Substitutions in an antibody Fv modelled against an archaeal DNA polymerase beta subunit

The starting design is an antibody Fv that sits on a largely loop-formed surface of an archaeal DNA polymerase beta subunit, possibly a single domain of it. All structures and binding outcomes here are computed predictions, and none comes from an assay.

Target sequence: MIELARSWVSSLGFEVSAFLVGSYARGDFNLWSDVDIVLVSDVFSGNPLKRLENLDPPPGFQVIPLTVSEFRRLVEKRNPLAMEALEHGVVLRDDLRIRGGV

Starting design: VH: QVQLVQSGAEVKKPGASVKVSCKASGYTRTLGLINWMRQAPGQGLEWMGWILEILGATKYADKFQGRVTFTLDTSISTAYMELSRLRSDDTAVYYCARVEGKDLAFDYWGQGTLVTVSS VL: DVVMTQSPLSLPVTLGQPASISCRSSQSLFNGDGDNMLHWYLQKPGQSPQLLIYKVSNRFSGVPDRFSGSGSGTDFTLKISRVEAEDVGVYYCMQYFQTPRTFGQGTKLEIK

Backbone model:
């Protein structure tokens, strides 16, 4: 399951940081709706529906596409999902150096 | 096999606009950037910007801001670059290129489109 | 903007001999992910550029193993262990570290 998510994220042809969070990251993935991939990229614009229209993740994964500024704001507010991505989520790809930064 | 096929050569006068097409086929991946470059005769390569396939987000190099527009027609898998207010120093071969995945490099290039701007 | 400087700009080589091309960037291309964002392209005569090597040392699919890349930070090298006639063309390094993406001036490889 992690390798399926990693493969899909690797196919994205733009700069992106991606983290696996939720029940799958915690190893309790009995419910498909609990598996989330947080994507962070400045290629995203517009409202959330526009971002989601043509993303086609593997079955059983929900994708949460955020701009860098949106992710930073969620971290500042200590949003549980953003904090999990920053601190504990499985790193699938980190082109923006969100976890690898100094 | 990914292929990028561009429209044919164009001759334009100063002050006109040109629109170059880049038709993609053979995709093995879902989502990537189409980048645009140009190469003046006997010169090196210059990056002009990108458009995100399907979603249509764009980034333009500052040098071209206000003169270049990237668009998509997703129904025919085609990206477009339009350059306005042409000058003689816009004479170049224009290329599209696709970033396929996490290598973040220009994996596949179109064959190039010569645009000649002459009075 | 990141300035990319190649040397030499002209490289005449005898068939079967090694060749080496240098590329320097005006700032580090290390993205903190363990990658240096430096790519090499070859433009053969009358053709569009083609990807040779991405992220310093990774050969693109179909690129012969006589091509290799090395370097880090600001200094990068492309090597051809034994030059063949099909290697003629202009070699470009490119940084993918920040926008605008920028290329070196090109190194024209010719057979003498």
């Amino acid at each position: 399951m992690i390798e399926l998510a990693r493969s899909w994220v690797s196919s994205l042809g733009f700069e992106v940081s991606a983290f696996l969070v939720g029940s799958y990251a915690r190893g309790d993935f009995n419910l498909w709706s609990d598996v989330d991939i947080v994507l962070v990229s400045d290629v995203f614009s517009g409202n959330p529906l526009k971002r989601l229209e043509n993303l086609d993740p593997p079955p059983g994964f929900q994708v949460i596409p955020l701009t860098v500024s949106e992710f930073r704001r969620l971290v500042e507010k200590r949003n549980p999902l953003a904090m999990e991505a920053l601190e504990h989520g499985v790193v699938l790809r980190d082109d923006l150096r969100i976890r690898g930064g100094v | 096999q990914v292929q990028l096929v561009q429209s044919g050569a164009e001759v334009k006068k100063p002050g006109a606009s040109v629109k170059v097409s880049c038709k993609a086929s053979g995709y093995t991946r879902t989502l990537g950037l189409i980048n645009w470059m140009r190469q003046a005769p006997g010169q090196g390569l210059e990056w002009m910007g990108w458009i995100l396939e399907i979603l249509g987000a764009t980034k333009y190099a500052d040098k071209f801001q206000g003169r270049v527009t990237f668009t998509l027609d997703t129904s025919i898998s085609t990206a477009y670059m339009e350059l306005s207010r042409l000058r003689s120093d816009d004479t170049a071969v224009y290329y599209c290129a696709r970033v396929e995945g996490k290598d973040l490099a220009f994996d596949y290039w179109g064959q190039g489109t010569l645009v000649t701007v002459s009075s | 903007d990141v300035v990319m400087t190649q040397s030499p700009l002209s490289l005449p080589v005898t068939l079967g001999q090694p060749a080496s091309i240098s590329c320097r960037s005006s700032q580090s291309l290390f993205n903190g992910d363990g990658d240096n964002m430096l790519h090499w392209y070859l433009q053969k005569p009358g053709q569009s550029p083609q990807l040779l090597i991405y992220k310093v040392s990774n050969r693109f699919s179909g690129v012969p193993d006589r091509f290799s890349g090395s370097g880090s930070g600001t200094d990068f090298t492309l090597k051809i262990s034994r030059v063949e006639a099909e290697d003629v063309g202009v070699y470009y390094c490119m940084q993918y570290f920040q926008t605008p993406r920028t290329f070196g001036q090109g190194t024209k490889l010719e057979i003498k």

Binder residues carry H: or L: for the heavy or light chain, and target residues have no prefix. Numbering is sequential along each chain and follows no antibody scheme.

In CDR-H1, H:L31 and H:L33 form main-chain hydrogen bonds with G13 and rest against F14. In CDR-H2, H:W50 meets V43, H:L52 spans F14 and V43, and H:I54 and H:L55 lie against N54. CDR-H3 places H:V99 on G13, H:K102 on S10 and R93, and H:L104 on F14 and E15. From the light chain, L:Y96 touches E15, L:R101 forms a salt bridge with it, and the L:N31 backbone bonds to R97. Each variant is made from and compared with the incumbent, the best design so far.

1. Carrying L:F97V, the binder is predicted to attach about as firmly as the starting design, which remains the incumbent. The CDR-L3 phenylalanine only grazes E15, whereas valine lies against R97. CDR-L1 gains contacts with R93 and D94 but loses its bond to R97, changes that may offset each other.

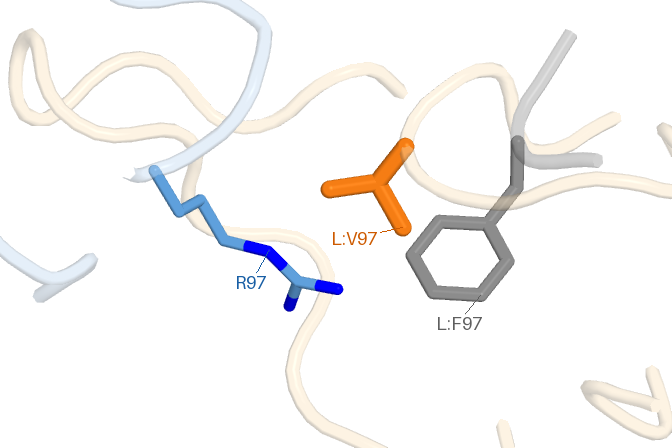
L:F97V beside target R97, with the old side chain gray, the new one orange and the target's residues blue. Throughout, dashed lines are the polar contacts of just the one model drawn; a bond that most other predictions lack is treated as absent in the text.

2. Predicted affinity following H:L33T turns out higher, and this variant becomes the incumbent. Leucine's contact with F14 and main-chain bond to G13 give way to a hydrogen bond from threonine to the G13 backbone. A small hydroxyl-bearing side chain plausibly suits the accessible main chain of a glycine. New contacts elsewhere may contribute: H:L31 reaches L12, H:A57 meets V43, and L:G32 bonds to D94.

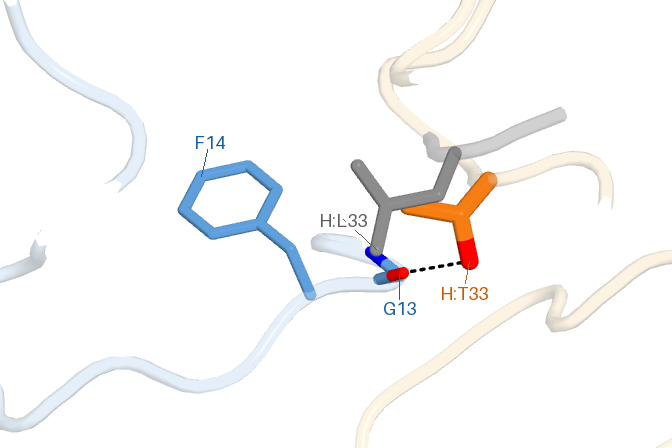
H:L33T with target G13 and F14.

3. Provided L:R101E is present, the binder's modelled hold loosens greatly, and the incumbent stands. The CDR-L3 arginine pairs with E15, but with glutamate the binder cannot be placed reliably. The likely cause is that a salt bridge has been exchanged for repulsion between carboxylates.

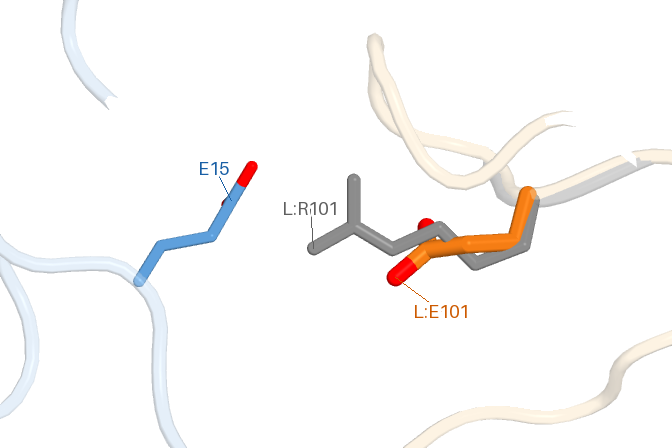
L:R101E laid onto the earlier design's pose, with target E15.

4. H:L104A is expected to weaken binding severely and is not retained. In the incumbent, this CDR-H3 leucine presses against F14. The variant yields no dependable pose, so the explanation is an inference: a methyl group is probably too short to cover the aromatic ring.

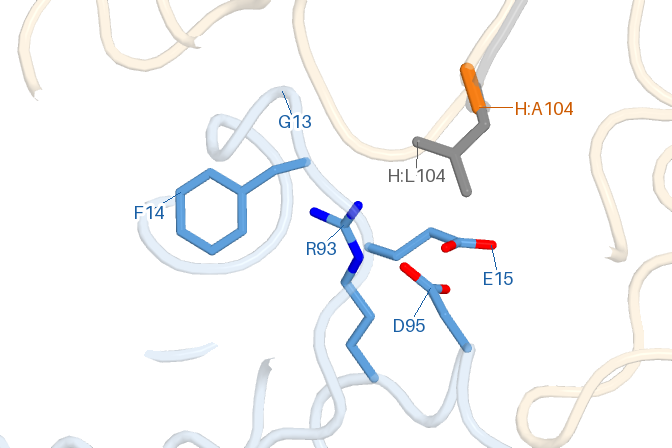
H:L104A among target G13, F14, E15, R93 and D95.

5. It seems from the prediction that the H:L55N variant binds more strongly than the incumbent, which it replaces. The CDR-H2 leucine leans on N54, whereas asparagine hydrogen-bonds to the V43 backbone. Its neighbour H:I54 gains a main-chain bond to N54 and contacts with F14 and target L55. A polar residue may seat this loop better, outweighing the lost contacts of H:L31 with F14, H:A57 with V43 and L:F97 with R97.

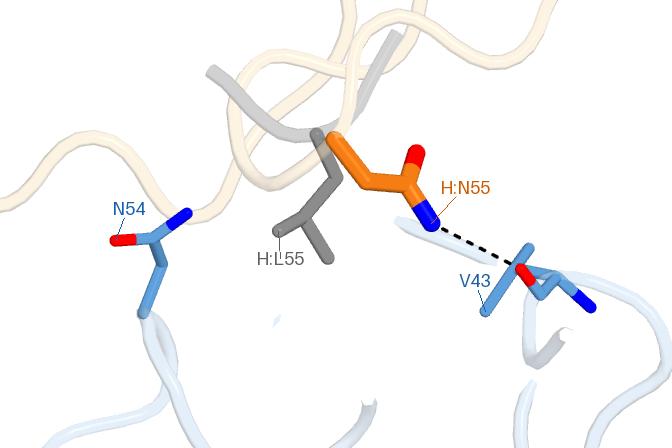
H:L55N with target V43 and N54.

6. Carrying L:D33H, the binder is computed to attach with about equal firmness, so aspartate stays. This CDR-L1 residue touches R93 and D94 and bonds to the D94 backbone, but lies near the like-charged D95. Histidine removes that repulsion and still bonds to D94, yet gives up R93, while H:I54 leaves F14. Gain and loss appear to cancel.

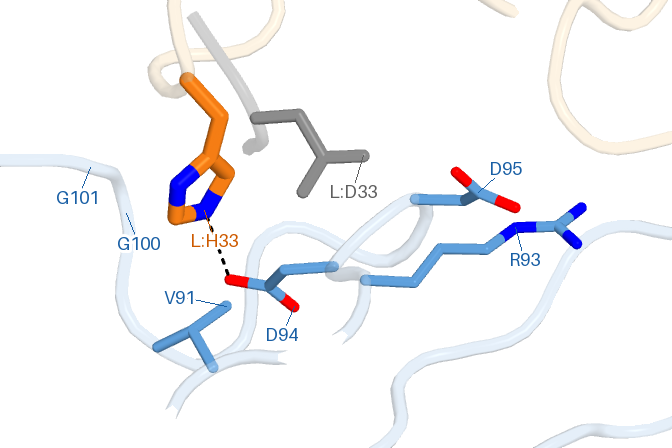
L:D33H with nearby target residues, including R93, D94 and D95.

7. Computed affinity following L:F30V turns out higher, and the substitution is carried forward. The CDR-L1 phenylalanine scarcely reaches R97, while valine settles against V102, a suitably aliphatic partner. In addition, L:N31 meets D95, L:F97 regains R97 and H:L104 regains E15. The smaller residue may let this whole side of the Fv sit closer.

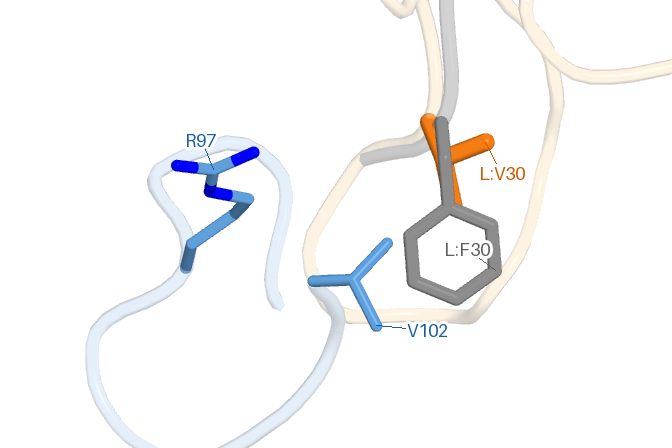
L:F30V with target R97 and V102.

8. With H:G32I present, the binder's hold is predicted to loosen, and glycine is kept. This CDR-H1 glycine only brushes G13, and isoleucine finds no lasting partner. Although H:W50 gains F14, H:L52 loses V43, and H:I54 loses both its bond to N54 and its contact with target L55. The added bulk seems to disturb neighbouring CDR-H2.

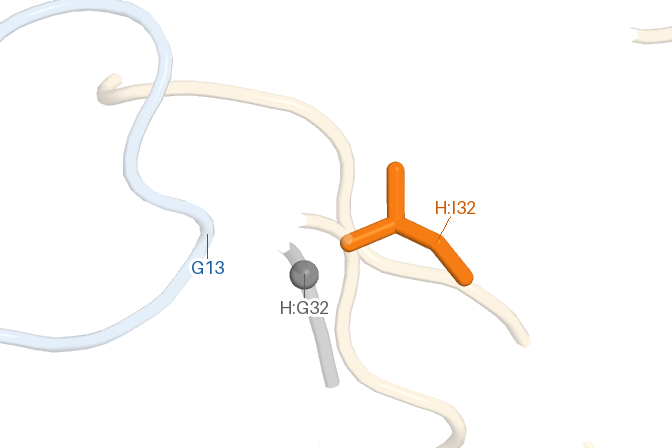
H:G32I beside target G13.

9. H:L52F is expected to weaken binding, leaving the incumbent in place. Phenylalanine touches F14 and V43 just as the CDR-H2 leucine does, and H:A57 gains V43. However, H:T33 loses its bond to G13, and H:I54 loses its bond to N54 and its contact with target L55. The larger ring presumably fits only by displacing its neighbours.

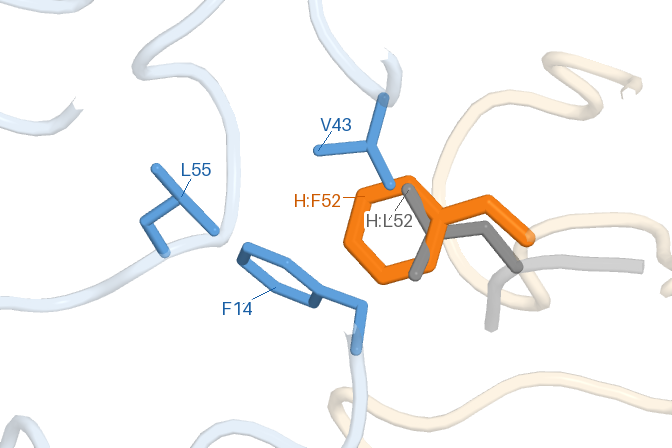
H:L52F with target F14, V43 and L55.

10. The H:I54T variant seems, as modelled, to bind about as strongly as the incumbent and is not adopted. Threonine keeps isoleucine's contact and main-chain bond with N54 but no longer reaches target L55. H:L52 loses V43, while H:N55 bonds to the E53 backbone and H:L104 meets G13. The main-chain bond may therefore matter more here than a hydrophobic side chain.

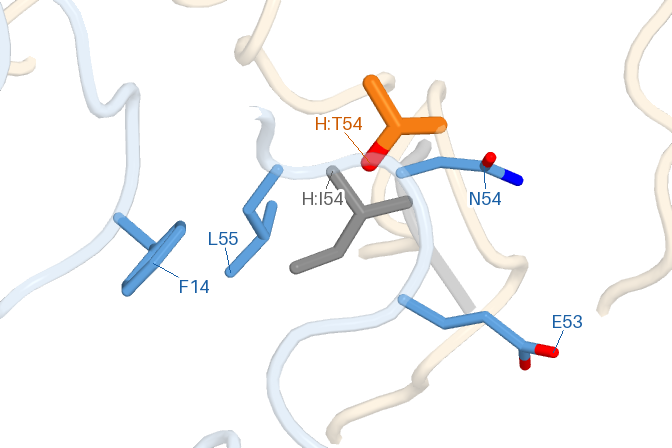
H:I54T with target F14, E53, N54 and L55.

11. Carrying H:L52D, the binder is predicted to attach far less firmly, and leucine stays. No credible arrangement of the complex emerges. Aspartate would put a charge where leucine covers the nonpolar F14 and V43, probably at a high cost in desolvation. Together with H:L52F, this suggests that the site selects for both hydrophobicity and size.

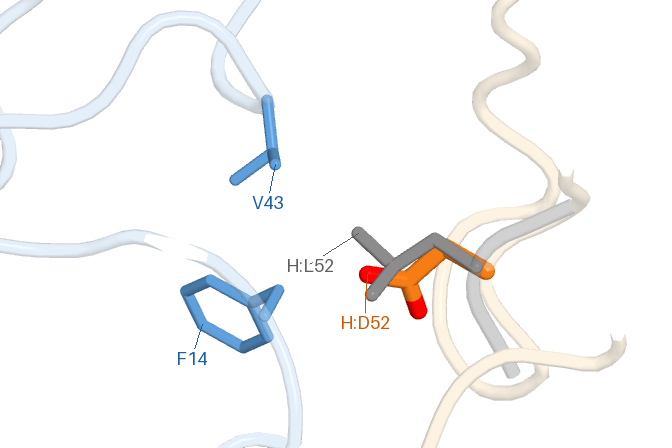
H:L52D laid onto the earlier design's pose, with target F14 and V43.

12. Predicted affinity following H:L104W turns out far lower, and the incumbent is unchanged. Leucine lies against F14 and E15, whereas the tryptophan variant has no well-defined position on the target. The indole is probably too large. Since alanine also fares badly, the site appears to need a side chain of intermediate volume.

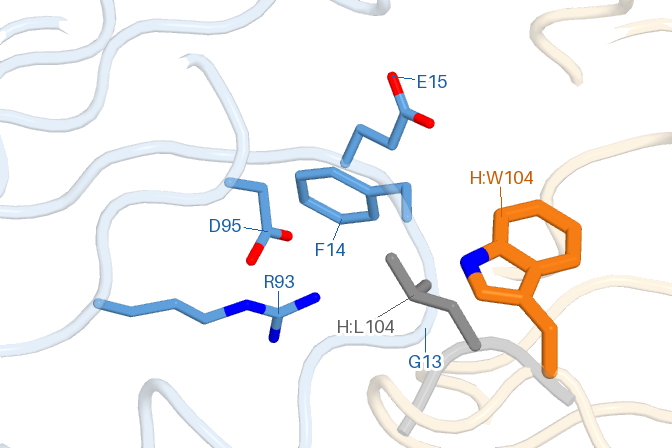
H:L104W among target G13, F14, E15, R93 and D95.

13. Provided L:N31Y is present, the computed hold loosens, so asparagine is retained. Tyrosine trades asparagine's contact with D95 for a contact and main-chain bond with R97. Meanwhile L:G32 loses its bond to D94, L:D33 leaves R93 and H:L104 leaves E15. The ring may draw CDR-L1 away from the segment running from R93 to D95.

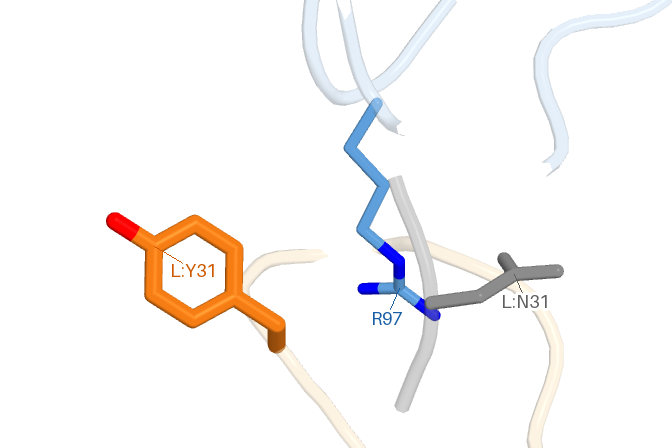
L:N31Y beside target R97, with the old binder laid onto the new pose.

14. L:F97V, now made in the current incumbent, is expected to weaken binding and is set aside. Here phenylalanine rests on R97, while valine only skims E15, D95 and R97. H:I54 also loses its bond to N54 and its contact with target L55. The same substitution is roughly neutral in variant 1, perhaps because the ring there has no R97 contact to lose.

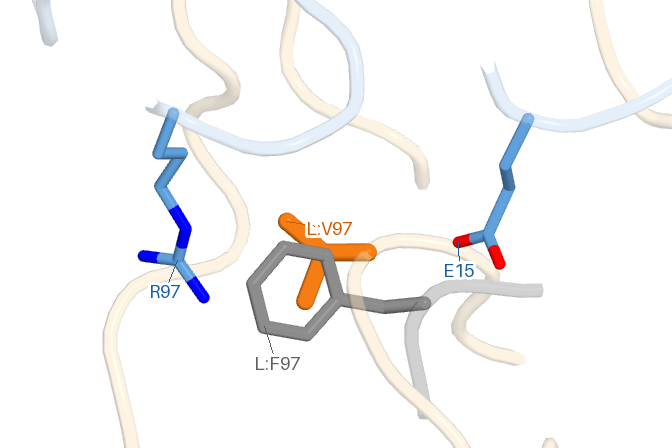
L:F97V with target E15 and R97.

15. It seems that the L:Y96A variant binds, in the model, about as strongly as the incumbent, which stands. The CDR-L3 tyrosine lies against E15, alanine hardly reaches it, and no other contact changes. The contacts do not explain why this loss costs so little.

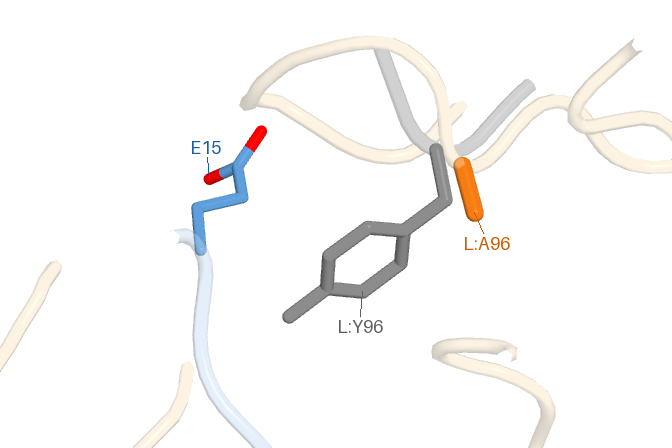
L:Y96A beside target E15.

The best design overall is variant 7, carrying H:L33T + H:L55N + L:F30V. It is predicted to bind far better than the starting design, although its interface is modelled with only moderate confidence.

Final design: VH: QVQLVQSGAEVKKPGASVKVSCKASGYTRTLGTINWMRQAPGQGLEWMGWILEINGATKYADKFQGRVTFTLDTSISTAYMELSRLRSDDTAVYYCARVEGKDLAFDYWGQGTLVTVSS VL: DVVMTQSPLSLPVTLGQPASISCRSSQSLVNGDGDNMLHWYLQKPGQSPQLLIYKVSNRFSGVPDRFSGSGSGTDFTLKISRVEAEDVGVYYCMQYFQTPRTFGQGTKLEIK

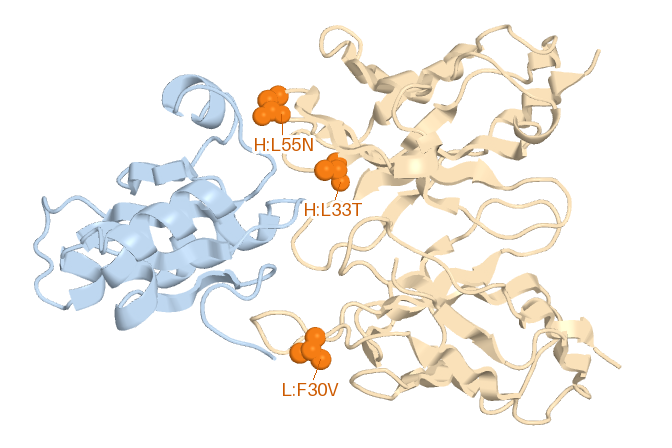
The whole final complex, with the target pale blue, the binder pale orange and the side chains that differ from the start as orange spheres.

The predictions favor a binder centred on G13, F14 and E15. They call for medium-sized aliphatic side chains at H:52 and H:104 to cover F14, with leucine the best tried at both, and for arginine at L:101 to pair with E15. Around this core they prefer small polar residues to leucine: threonine at H:33, which bonds to the G13 backbone, and asparagine at H:55. The asparagine's bond to V43 is not among the final contacts, so its benefit may lie in helping the H:54 backbone reach N54.

On the light chain, the predictions favor valine at L:30 against V102, asparagine at L:31 beside D95, and phenylalanine at L:97 once it can reach R97. Positions H:54, L:33 and L:96 each tolerate the one alternative tried. The changes to avoid, on these predictions, are acidic residues at H:52 or L:101, a much smaller or larger residue at H:104, and added bulk at H:32, H:52 or L:31, which appears to cost neighbouring residues their hydrogen bonds.